Engineer: The target is the acyl-CoA thioesterase FadM from Gammaproteobacteria: MNLWFRLLFLLLSSPFRAKLTAPLAVSRLSFRVLPNDIDSNLHMTNGRYWTIFDLGRLDLVFRMGLGRVAWRSKWAPIVSGGSIQFRRELKPFQRFVLETRLAGWVGTRIIMEQRVLIGDEEKVATRALLITGIYDRRHRRFVSTDQMMEAIGAPIVPSPELSTAAQALLAAEVAMKED

The starting minibinder is: MFNPYSGSLFTKEDIKAALKKYGEEGVREKIEEFFKKARELEEKYGENNEEADVYKAVAYSLQPRLEEVLNQ

Here is the predicted structure of the unmutated complex.
Amino acid sequence: MNLWFRLLFLLLSSPFRAKLTAPLAVSRLSFRVLPNDIDSNLHMTNGRYWTIFDLGRLDLVFRMGLGRVAWRSKWAPIVSGGSIQFRRELKPFQRFVLETRLAGWVGTRIIMEQRVLIGDEEKVATRALLITGIYDRRHRRFVSTDQMMEAIGAPIVPSPELSTAAQALLAAEVAMKED
Amino acid sequence: MFNPYSGSLFTKEDIKAALKKYGEEGVREKIEEFFKKARELEEKYGENNEEADVYKAVAYSLQPRLEEVLNQ
């Protein structure tokens, strides 16, 4: 099944799933490695991880109530950068769980964490941190996380403490812009 | 029909939330709409239409969980 049909499945199923409490609830999606997900080395390709990560972020957005607000307000989700660490390879037909959460935020920058978990002990096979934001196309500016929480009817809460990895990722983004 | 989410997509909590949101008849009507859309796609584009299969996969994922929740 290609990416479009995975996306359509998510869109059709989302209205029947329980809401996720903004902003700290965790999306969990279950997957199995499919033949189209692997390359000639018999492992899931790097590009396929990013594609599956998109589905996890969309699940979170829809079930937090942000999808409807973004549609009405002309908000666009933006991924400006990220880091991915592979700890364990996924084999053909391996079952895994994708967790997606907001790990923290600073102003208009939202750090999202996505983890691929395998086995009954839910060992981390892959960890990703992403720098994301919400761009308001109507007003041509980024939306703060406080504005996002307000718009979806959630209480405004302070960001969790950013991990050293998240702080390093933000620092790396600044350094790349100086070039 | 191939379901990439392996039939564990909807939890009992999901069905309870859907029942609160739409009511029993509302959920049943949505399931029927998905089957109808799948039939329309198959009539227009032929059997083995992948989009039709998605609508059927969602409906077949909902239907048994709905009956499970309603019978407890």

Analyst: All structures and binding effects here are computed predictions, with no experimental measurements behind them.

Engineer: The first trial changes the binder's P to G at position 4, S to D at 6 and V to T at 54. Loop residues P4 and S6 touch target M1 and graze R95, respectively; V54, in helix 3, meets target F5, L8 and F9. What happens to binding?

Analyst: Predicted binding improves, making this the baseline. G4 and D6 form backbone hydrogen bonds with target R32 and S30, D6 adds a salt bridge to R95, and T54 keeps L8 and F9. Anchoring the loop to the target's strands may help, but no substitution is isolated.

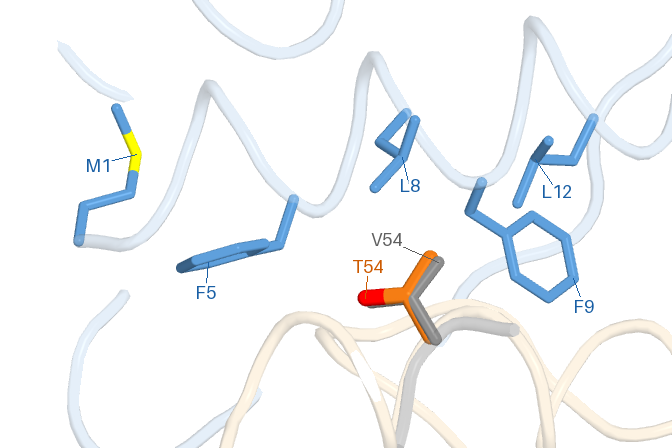
V to T at position 54 near target F5, L8 and F9, with the old side chain gray, the new orange and the target blue. Throughout, dashed lines are the polar contacts of just the one model drawn; the discussion ignores those that don't recur across predictions.

Engineer: Next come F to I at position 10, I to P at 15 and T to S at 54. Binder F10 contacts target S13, F16 and R17, I15 brushes F16, and T54 meets L8 and F9. Does it hold on as well?

Analyst: No, it is predicted to fare far worse, with no reliable placement. Losing the aromatic ring or putting proline in helix 1 could be responsible.

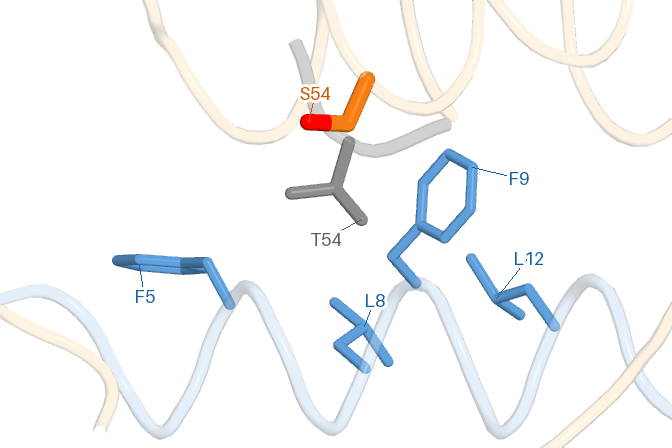
T to S at position 54, overlaid on the earlier pose near target L8 and F9.

Engineer: Binder L9, in the loop, touches target F9 and R17. Is L to F at position 9 worth synthesizing for tighter binding?

Analyst: Likely so: predicted binding improves, and it becomes the baseline. The ring also reaches target S13 and L29, probably filling the site better than leucine.

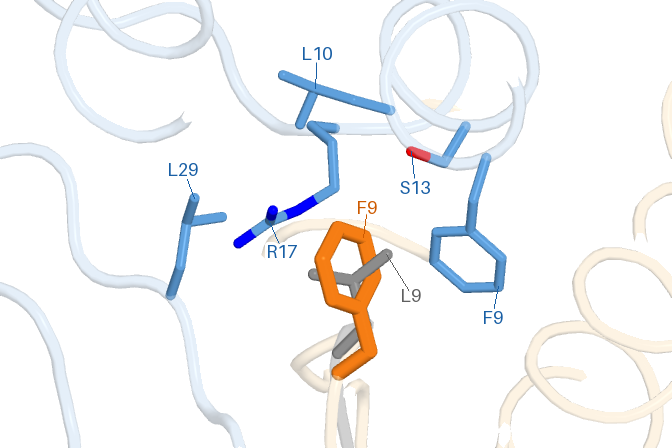
L to F at position 9 beside target F9, S13, R17 and L29.

Engineer: Would F to H at position 9 with D to E at 14 destabilise the complex? Binder F9 has those contacts, while D14, in helix 1, forms salt bridges with target R17 and R63.

Analyst: Yes, severely in the prediction. H9 hydrogen-bonds to target S13 and R17 but loses L29. E14 keeps the salt bridges, yet binder A17, A18 and K21 lose contacts. The longer acid may displace helix 1.

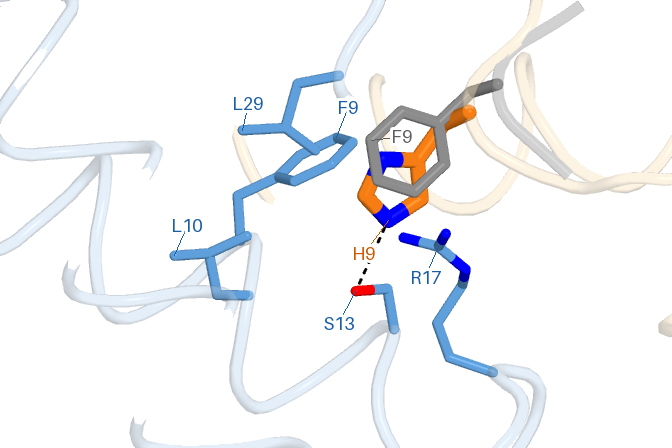
F to H at position 9 near target F9, S13 and R17.

Engineer: Binder A18, in helix 1, rests against target F16. What does A to W at position 18 do?

Analyst: Predicted binding falls sharply, and no dependable pose emerges. There is probably too little room for tryptophan.

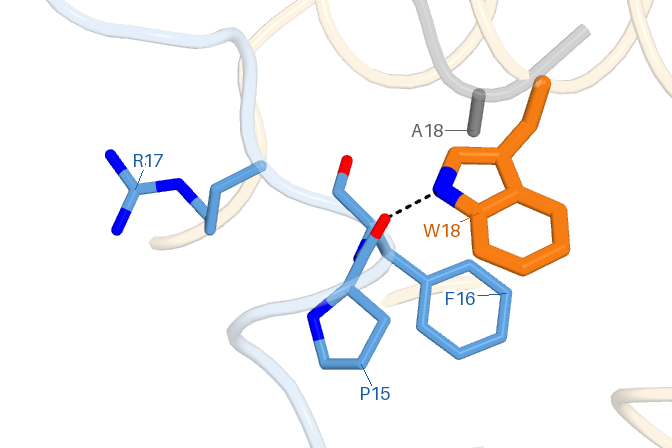
A to W at position 18 beside target P15, F16 and R17.

Engineer: Take F to D at position 2 with F to H at 9. Both binder loop residues touch target F9, and position 9 also meets S13, R17 and L29. Does the grip hold?

Analyst: Yes, and it is modelled as tighter, so both enter the baseline. D2 only skims target L34. H9 keeps F9 and hydrogen-bonds to S13 and, through its backbone, R17. Histidine evidently can suit this site, casting suspicion on E14 earlier, though its effect is inseparable from D2's.

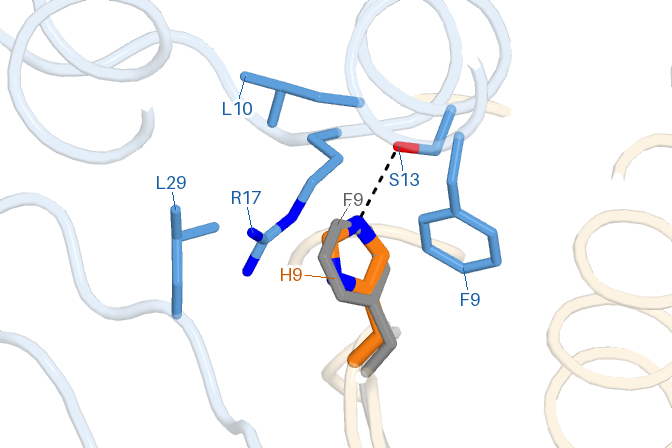
F to H at position 9 alongside target F9, S13 and R17.

Engineer: Binder M1 just grazes target N2. Is M to T at position 1 worth making?

Analyst: Probably not; predicted binding is about unchanged. T1 has no lasting target contact, so this end seems to contribute little.

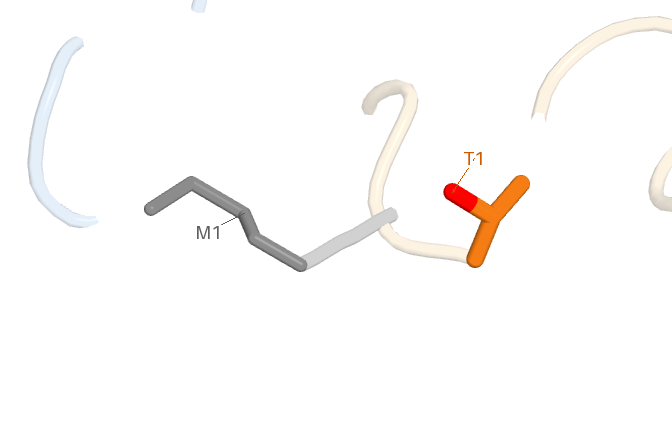
M to T at position 1, with the old binder overlaid on the new pose and no target residue close enough to draw.

Engineer: Would D to P at position 6 with F to L at 34 unsettle the complex? Binder D6 bonds to target S30 and R95; F34, in helix 2, meets L12 and F16.

Analyst: Yes, it is likely destabilised. P6 lies against target R6, F9, F31 and L55, binder G4 loses its bond to R32, and L34 has no steady contact. Proline lacks both the charge and the backbone NH, so it plausibly disturbs the loop's anchoring.

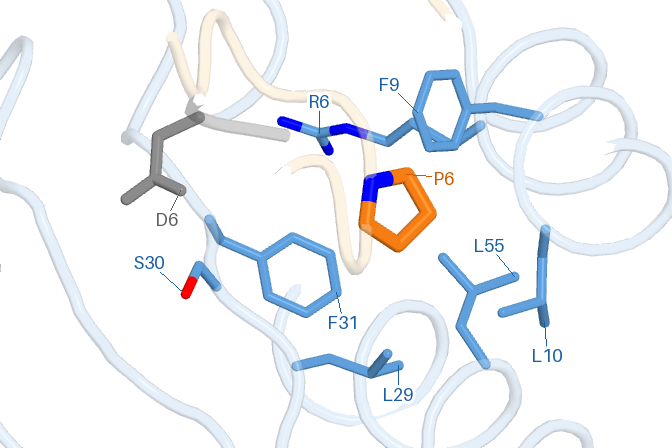
D to P at position 6 near target R6, F9, S30 and F31, with the old binder overlaid on the new pose.

Engineer: Binder E51, in helix 3, lightly touches target F5 and L8. What follows from E to I at position 51?

Analyst: Computed binding stays about level. I51 meets target W4 and L8, while binder N3 and V58 lose contacts with R6 and L12, perhaps cancelling any gain.

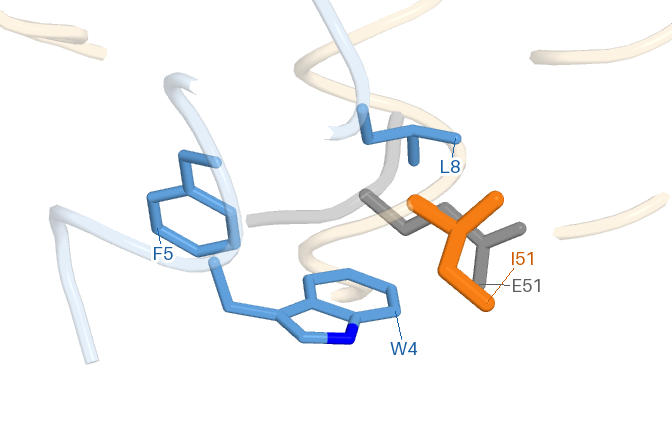
E to I at position 51 near target W4, F5 and L8.

Engineer: Now pair F to L at position 34 with E to K at 50. Binder F34 touches target L12 and F16; E50, in helix 3, touches F5. Does it hold as well?

Analyst: Yes, about as well in the model, and the baseline stays. K50 still meets target F5, while L34 loses steady contact. That tolerance points to P6 as the likelier problem earlier.

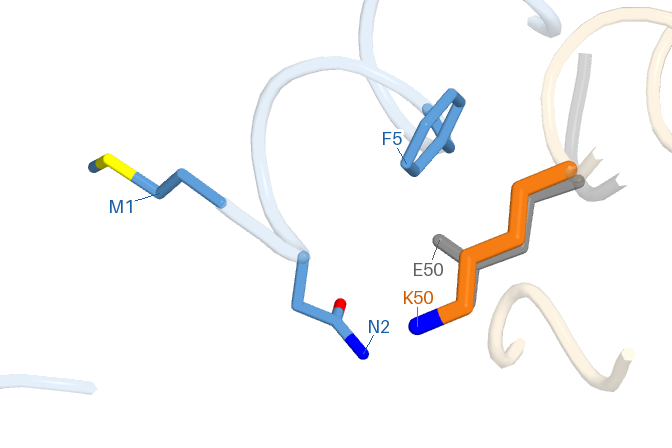
E to K at position 50 near target M1, N2 and F5.

Engineer: Consider D to E at position 6, F to N at 10 and E to S at 51. Binder D6 holds target S30 and R95, F10 meets S13, F16 and R17, and E51 brushes F5 and L8. Worth synthesizing?

Analyst: No, it is expected to bind far worse, and its placement is uncertain. Both variants replacing F10 fare this way, hinting that the ring matters, although each carries other substitutions.

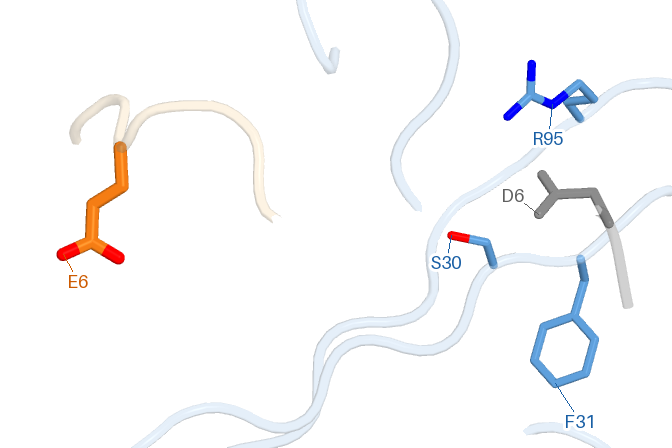
D to E at position 6, overlaid on the earlier pose near target S30, F31 and R95.

Engineer: Would H to L at position 9 with T to V at 54 destabilise things? Binder H9 contacts target F9, S13 and R17; T54 meets L8 and F9.

Analyst: Yes, predicted stability drops. V54 adds target M1 and F5, but L9 loses the hydrogen bond to S13. That fits a preference for a ring at position 9, though valine may share responsibility.

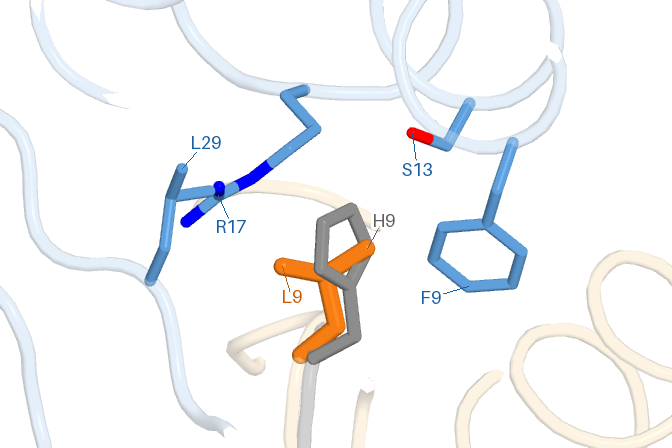
H to L at position 9 near target F9, S13 and R17.

Engineer: Binder T54 sits against target L8 and F9. What is the effect of T to W at position 54?

Analyst: Predicted binding is much weaker. W54 meets target W4, F5 and L8 but loses F9, and binder F34 loses L12. The bulk probably prevents the helices from nesting closely.

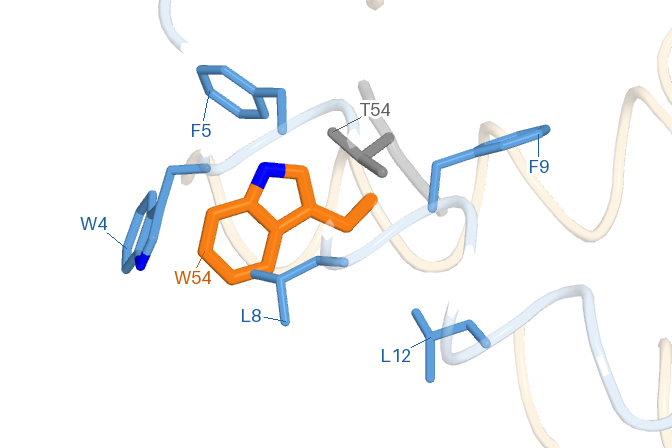
T to W at position 54 among target W4, F5, L8 and F9.

Engineer: Does the binder hold with T to V at position 11 and V to P at 58? Its loop residue T11 skims target R17; V58, in helix 3, contacts F9, L12 and S13.

Analyst: No, its predicted hold is far poorer, with no trustworthy pose. Proline may distort helix 3 at a central contact, though V11 cannot be cleared.

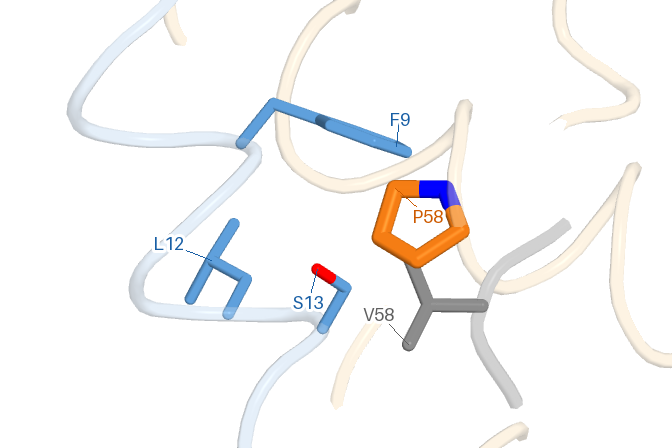
V to P at position 58 beside target F9, L12 and S13.

Engineer: Binder E50 touches target F5. Is E to H at position 50 worth making?

Analyst: Probably not; predicted binding is about the same. H50 still meets target F5, and as with lysine, charge seems unimportant here.

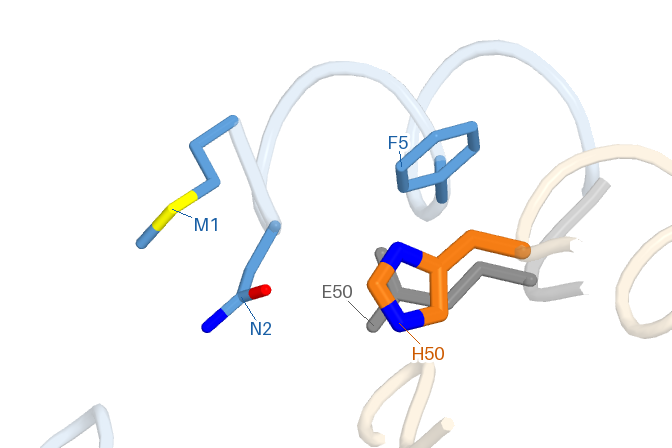
E to H at position 50 near target M1, N2 and F5.

Engineer: Which design is best overall, and what does this target want?

Analyst: The sixth trial's design, carrying D2, G4, D6, H9 and T54, has a confidently modelled interface and far better predicted binding than the start: MDNGYDGSHFTKEDIKAALKKYGEEGVREKIEEFFKKARELEEKYGENNEEADTYKAVAYSLQPRLEEVLNQ

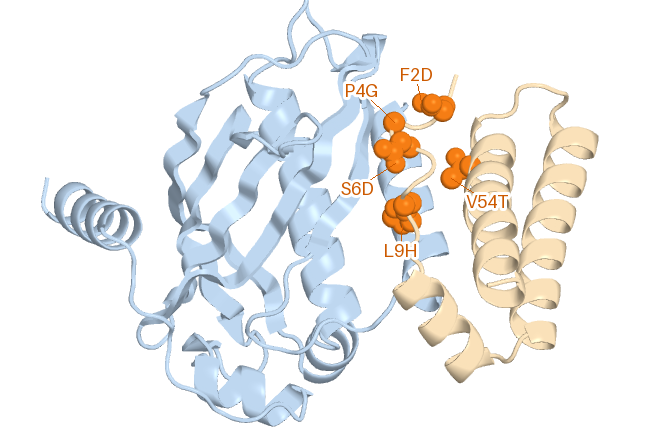
The whole final complex, with the target pale blue, the binder pale orange and side chains differing from the start as orange spheres.

The predictions favor a binder loop anchored to target S30 and R32 through its backbone, with G4, and D6 pairing with R95. They favor rings at binder positions 9 and 10, against target F9, S13, F16 and R17, and the short acid D14 beside R17 and R63.

Along the target's hydrophobic helical face, they favor small A18 against F16, compact T54 against L8 and F9, and V58 against F9 and L12. Binder positions 1, 34, 50 and 51 appear more tolerant. The predictions argue against tryptophan at 18 or 54 and, less certainly because other substitutions came along, against replacing F10, lengthening D14, or placing proline at 6 or within the contacting helices.